Target, a DUF59 domain-containing protein from Pseudomonadota: MAVKITIADDDVALDTGGIAVDAPLREKAIHALRNVYDPELPINIYDLGLIYGLEIDEAAAKAHITMTLTAPNCPVAEELPRQAQAAVAAATGFATTLKLTFDPPWNKNDLTLDVKLALGLL

Starting binder, an antibody Fv: VH: QVQLVQSGSELKKPGASVRISCKASGYIFARYFINWVRQAPGQGLEWMGWINTWNGKPTYAQAFTGRFVFSLDTSVNTAYLQINSLEAGDTAVYYCARSPLSKPLQFHYWGQGTLVTVSS VL: QSALTQPPSASGSPGQSVTISCTGTSSDPLRSSSVSWYQQHPGSAPKLIIYEDSRRPSGVPDRFSGSKSGNTASLTVSGLQAEDEADYYCSSLGDDLQIVFGGGTKLTVL

In silico complex, binder last:
Amino acid sequence: MAVKITIADDDVALDTGGIAVDAPLREKAIHALRNVYDPELPINIYDLGLIYGLEIDEAAAKAHITMTLTAPNCPVAEELPRQAQAAVAAATGFATTLKLTFDPPWNKNDLTLDVKLALGLL
Amino acid sequence: QVQLVQSGSELKKPGASVRISCKASGYIFARYFINWVRQAPGQGLEWMGWINTWNGKPTYAQAFTGRFVFSLDTSVNTAYLQINSLEAGDTAVYYCARSPLSKPLQFHYWGQGTLVTVSS
Amino acid sequence: QSALTQPPSASGSPGQSVTISCTGTSSDPLRSSSVSWYQQHPGSAPKLIIYEDSRRPSGVPDRFSGSKSGNTASLTVSGLQAEDEADYYCSSLGDDLQIVFGGGTKLTVL
């Protein structure tokens, strides 16, 4: 069963000291995810491509995350999703749910050129 | 508090070498490039290149592929710029600046600058 | 060497608006690159004031705004104040993953 996965493509601030207080909630959530790091890699989980979906329902005051890990047996399989969920809940003030999936599996070949350079994969 | 503190000014003769340090604190060093930027007196900013603090790999701008050497000491969160065979045209202020590995254009934090004067 | 093109100077009176342009080259167009802007006062390090074309870091007043249209980025300083007198630089990432600064614009507050 294939699950349709959508990755947000917003121009949201990264590691520049903050985000505007009045920024849209989706931008705040992405900014928060960009402050969550894989403990073995020097790239945040959003730019590493681990977030497959981010749904913000302002009317219902709910958020939902679909994400993966770099491998199914990753040592951070419980902690990293918890950190992602907590980051979005804090940024939006919304009850936040999370689905962890490995379909499709994460693929380092899908990384942007900048991230591949930073990781020495070129 | 993110901080980049550079070594003090230098007065050198042509042909000598100089090494400028940039000590980082207040953040996880391996998550950010250290960029080197030159500014000659009365002139604009020139990007010299960066060093990847996670894997130690330097990248030099085309104009800086010869006499300029970037290095790290990760045990003390410090980046170095060495300039060999100094010329009068190397007289400038040299800045270090960090940028995220995933967004290398965003130089939010800079060192205070180090003036190198090359004079016979 | 191809650098981003900025006017060498700009001026305005207190309370007015000034716009500084930054134009890419044919070999390094701004179309898919994020543009950053830096403010530099004499004797000080540059300060990031705009990133990703139009976003402000925390602590930068909202009278600084950035935009990009086609191959030209613009920095607008509204409500001009004496402390805005400084040099302003744009930057972008070229196709060869080299960072390029514009030549700089000296903003004078009259």

Residues are numbered sequentially along each chain, not by an antibody scheme. All structures and outcomes here were predicted by a model, and none was tested experimentally.

The site combined acidic helical residues of the target (D11, D15, D47) with nonpolar surface from a loop (L41, P42, I43) and a helix (L117, A118, L119). Heavy-chain CDR-H3 reached across these regions, while heavy-chain W54 lay against target L41, P42 and L119.

The first step made heavy-chain Q106S, a variant expected to bind far more weakly than the template, meaning the best design so far. Q106, in CDR-H3, had only grazed target L14, and serine kept no steady contact. The binder shifted, parting heavy-chain W54 from target L119 and heavy-chain L101 from target A118. The glutamine may therefore have supported the loop's shape.

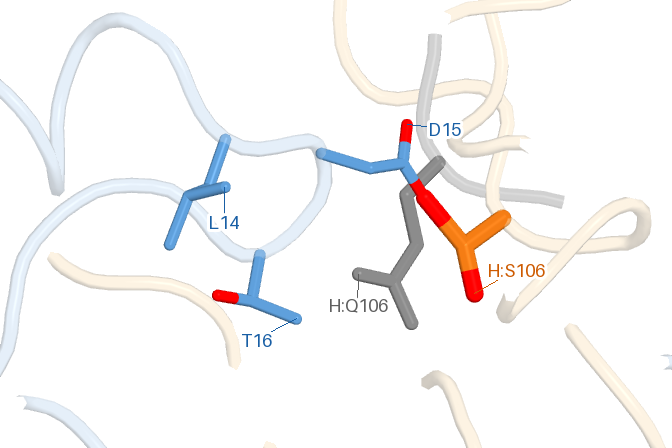
Heavy-chain Q106S near target L14, D15 and T16, with the old side chain gray, the new one orange and target residues blue. These views use one predicted model apiece and draw its polar contacts as dashes; the text goes by what most predictions agree on, which may be fewer bonds.

The binder was next altered by heavy-chain A30K, and its predicted grip stayed about as it was. Alanine and lysine alike only brushed target P42 from CDR-H1, suggesting a peripheral position with room to spare. The template was unchanged.

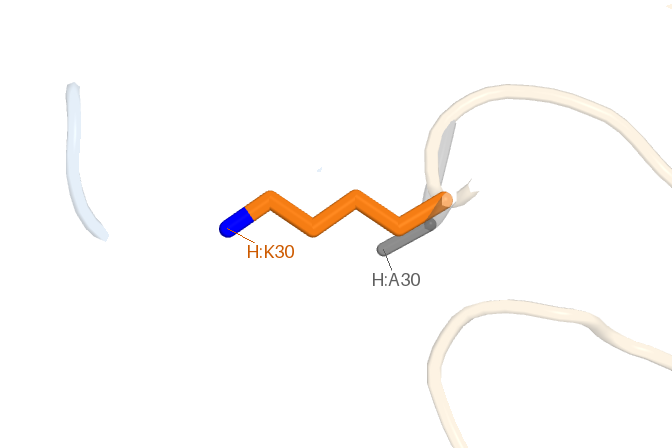
Heavy-chain A30K, with no target residue near enough to be drawn.

Following heavy-chain S102T, the complex showed impaired predicted binding. Like serine, threonine at this CDR-H3 position sat against target I43 and D47 and hydrogen-bonded to D47. The pose moved and heavy-chain F33 gained contact with target L117, so the contacts did not explain the loss.

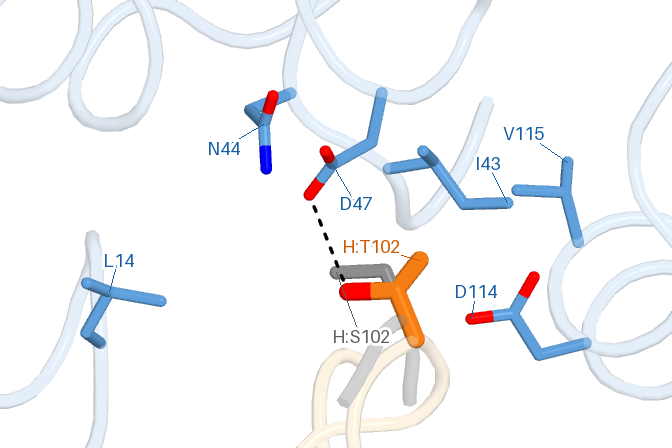
Heavy-chain S102T among target I43, D47, D114 and V115.

The variant with heavy-chain R31F and P100R and light-chain R55F was predicted to engage the target far less strongly than the template did. Heavy-chain R31 had rested on target Y37, and P100 on target D15. Light-chain R55, in CDR-L2, had hydrogen-bonded to the backbone of target D11 and formed a salt bridge with target E27, neither of which a phenylalanine side chain can do. No reliable pose emerged, and no single edit could be blamed.

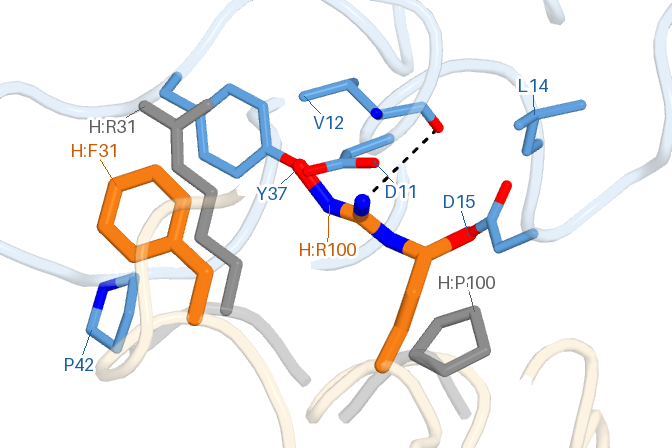
Heavy-chain R31F and P100R with target D11, D15, Y37 and P42.

What heavy-chain Y32K and S102N with light-chain R55G did to predicted binding was reduce it sharply. All three original residues had made hydrogen bonds, to target D15, D47 and the D11 backbone respectively. Disturbing several polar contacts at once may have been costly, but the variant could not be placed with confidence.

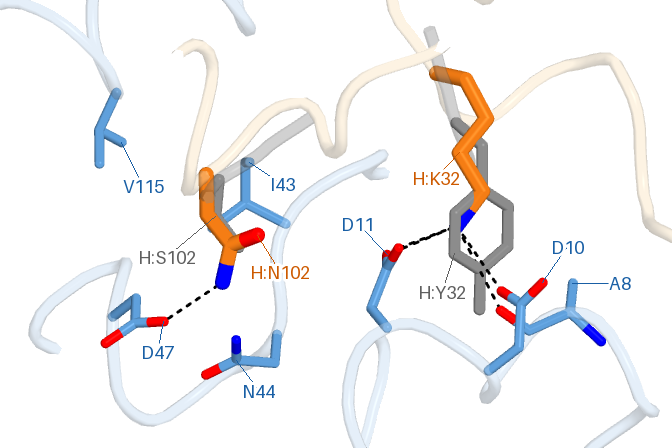
Heavy-chain S102N and Y32K with target D10, D11, I43 and D47.

One would have expected the light-chain Y51F variant to bind about as tightly as the template. This framework tyrosine had lain against target A13 and T16. Without its hydroxyl, the ring only skimmed T16, while light-chain S58 gained contact with target G18. The hydroxyl appeared dispensable, and the starting design remained the template.

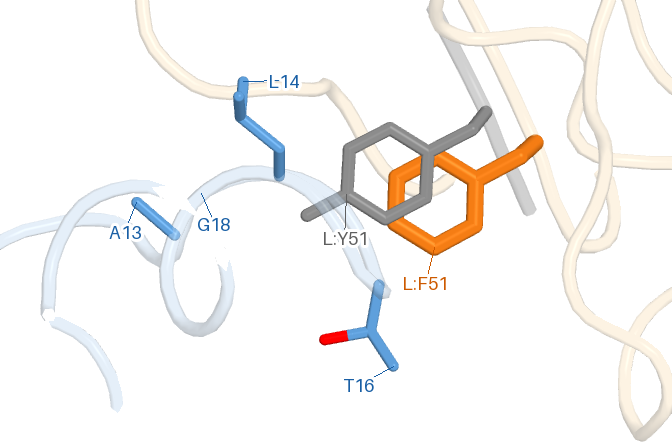
Light-chain Y51F beside target A13, L14, T16 and G18.

The next step altered the binder by heavy-chain A30K, S102L and H108R, and its predicted grip tightened. Leucine gave up the hydrogen bond to target D47 but still met I43 and D47, and it also reached target D114 and V115. Heavy-chain K30 still only brushed target P42, while R108 traded histidine's contact with target T16 for a light touch on L14.

As the pose shifted, heavy-chain W54 gained a hydrogen bond to the backbone of target E40, heavy-chain L101 met target I43, and heavy-chain K103 no longer sat near the like charge of target R34. A larger nonpolar side chain between I43 and V115 was a plausible source of the gain, though S102L was never tried alone. All three edits entered the template.

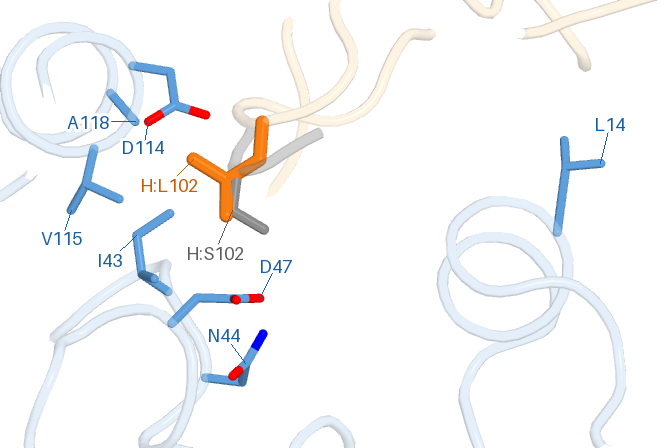
Heavy-chain S102L among target I43, D47, D114, V115 and A118.

Following heavy-chain F33Y, the complex showed improved predicted binding. Phenylalanine at this CDR-H1 position had made no steady target contact, whereas tyrosine just reached target L117 and A118. The hydroxyl's extra length may have helped, although such faint contact explained little. This edit was carried forward too.

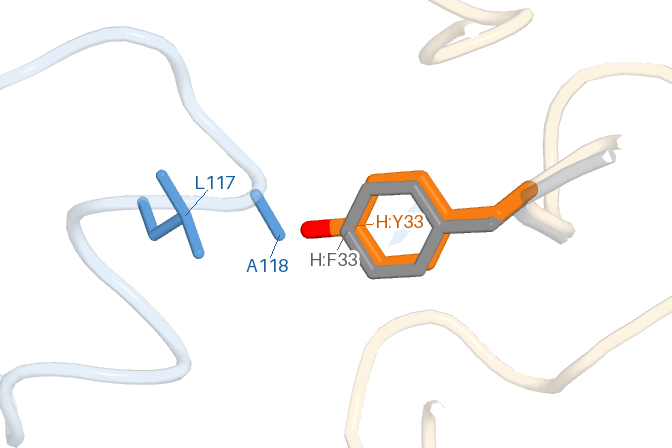
Heavy-chain F33Y beside target L117 and A118.

The heavy-chain Y27N, P100I and L102R variant engaged the target far less strongly in the model than the template did. Arginine formed a salt bridge with target D47, but it lost leucine's contacts with target I43, D114 and V115 and came near the positive target R34. Heavy-chain L101 also lost target I43. Heavy-chain I100 lay against target D11 and D15, heavy-chain N27 grazed target D9, and light-chain L97 picked up target L113. Lost nonpolar packing and charge repulsion may have outweighed the new contacts, though the edits were not separated.

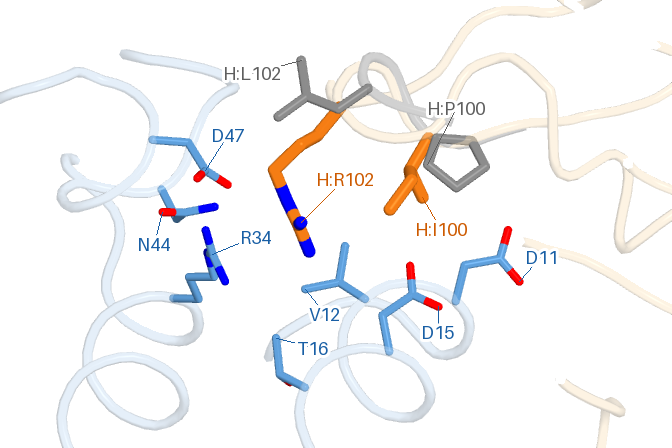
Heavy-chain L102R and P100I with target D11, D15, R34 and D47.

The effect of heavy-chain L101W and Y109L with light-chain P57V was to reduce predicted binding greatly. Heavy-chain L101 had nestled among target P42, I43 and A118, whereas Y109 had only skimmed target D10 and D11, and light-chain P57 had no steady contact. Tryptophan may have been too bulky for leucine's place, but with combined edits and no dependable pose this remained a guess.

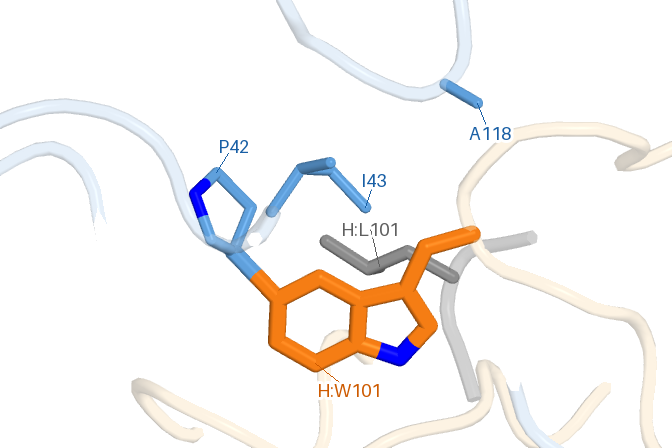
Heavy-chain L101W with target P42, I43 and A118.

One would have expected the heavy-chain L101H variant to bind more weakly than the template. Histidine kept the same target neighbours, P42, I43 and A118. All are nonpolar, so a flat, polar ring probably suited them less well than leucine's branched hydrocarbon.

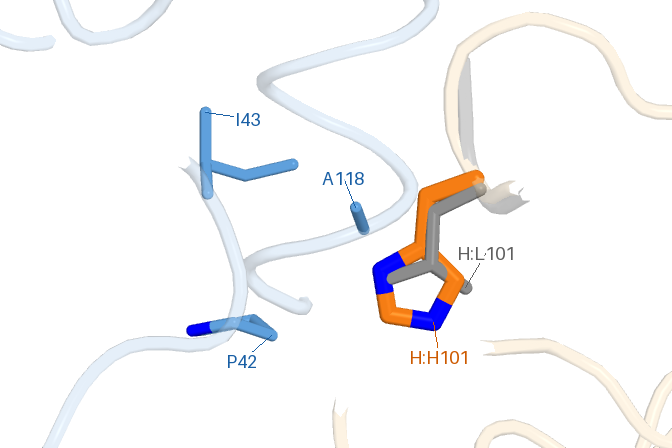
Heavy-chain L101H with target P42, I43 and A118.

The binder was then altered by heavy-chain P100L, and its predicted grip loosened. Proline had rested on target D15, but leucine only grazed target D11 in a shifted pose. Proline restricts the backbone and may have helped position the neighbouring CDR-H3 leucines.

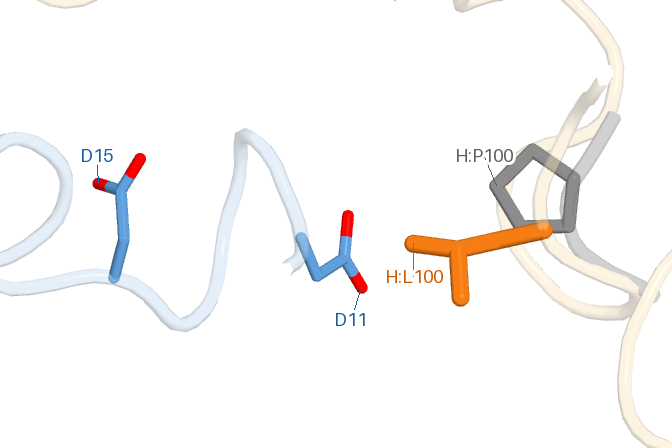
Heavy-chain P100L beside target D11 and D15.

Following heavy-chain N55D, R98Q and L102K, the complex showed severely impaired predicted binding. N55, in CDR-H2, had lightly touched target A118, L119 and G120. R98, in CDR-H3, had formed a salt bridge with target D11, which neutral glutamine could not keep. Lysine put a charge where leucine had met target I43 and V115. Any of these might have hurt, and there was no trustworthy pose to examine.

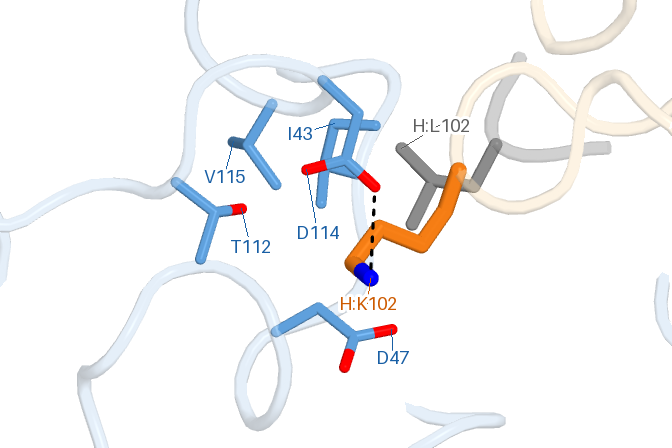
Heavy-chain L102K among target I43, D47, D114 and V115.

The light-chain P57E variant was predicted to engage the target about as strongly as the template did. The pose moved, but neither residue made steady target contact from this CDR-L2 position, which probably explained the tolerance. The edit was not kept.

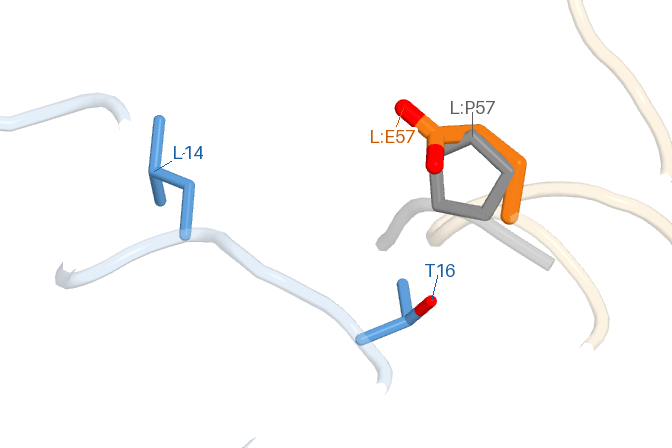
Light-chain P57E near target L14 and T16.

What heavy-chain R98K, R108I and Y109K did to predicted binding was essentially nothing. K98 preserved the salt bridge with target D11, though not arginine's packing. R108 had settled against target L14 in the template, whereas I108 only brushed target D15, and K109 lost tyrosine's faint contacts. In the shifted pose, heavy-chain Y32 gained packing and a hydrogen bond with target D15, perhaps offsetting the losses. The template stood.

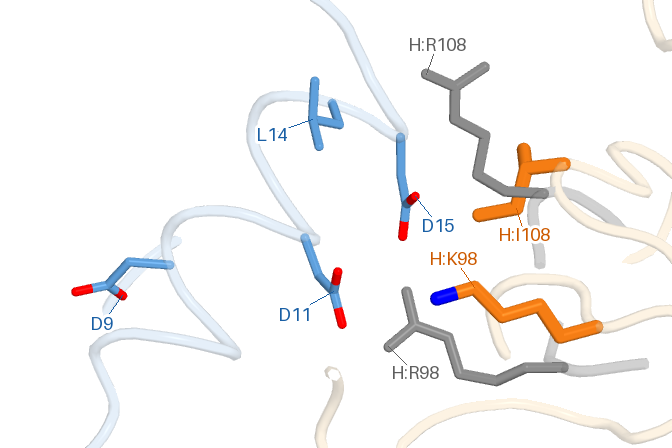
Heavy-chain R108I and R98K with target D9, D11, L14 and D15.

The best design overall carried heavy-chain A30K, F33Y, S102L and H108R with the light chain unchanged. It was predicted to bind far better than the starting design, through a confidently modelled interface.

Final sequence: VH: QVQLVQSGSELKKPGASVRISCKASGYIFKRYYINWVRQAPGQGLEWMGWINTWNGKPTYAQAFTGRFVFSLDTSVNTAYLQINSLEAGDTAVYYCARSPLLKPLQFRYWGQGTLVTVSS VL: QSALTQPPSASGSPGQSVTISCTGTSSDPLRSSSVSWYQQHPGSAPKLIIYEDSRRPSGVPDRFSGSKSGNTASLTVSGLQAEDEADYYCSSLGDDLQIVFGGGTKLTVL

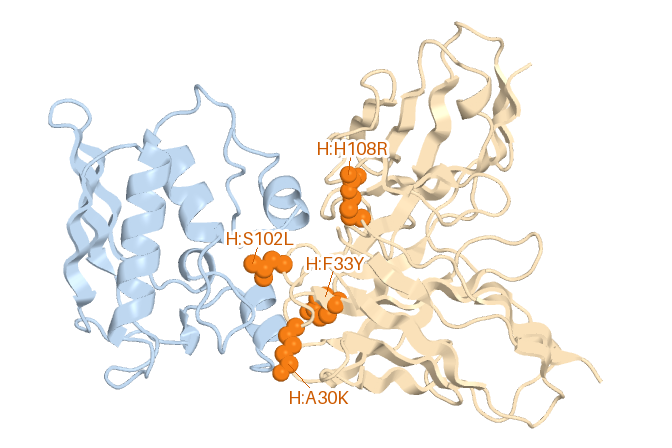
The whole final complex, with the target pale blue, the binder pale orange and side chains that differ from the start as orange spheres.

For this target, the predictions favored aliphatic side chains in the middle of CDR-H3: heavy-chain L101 against target P42, I43 and A118, and heavy-chain L102 against target I43, D47, D114 and V115, although support for L102 came only from combined edits. On the heavy chain they also favored proline at 100, tyrosine at 33 and, apparently, a positive residue at 98 facing target D11. Heavy-chain W54 and N52, never edited, supplied hydrogen bonds to the target backbone at E40 and A118.

Heavy-chain 30 and light-chain 51 and 57 tolerated the single edits tried. The predictions argued against histidine at heavy-chain 101, leucine at 100, threonine at 102 and serine at 106. Less certainly, they disfavored a bulky ring at heavy-chain 101 and a positive charge at 102, even one that could pair with target D47.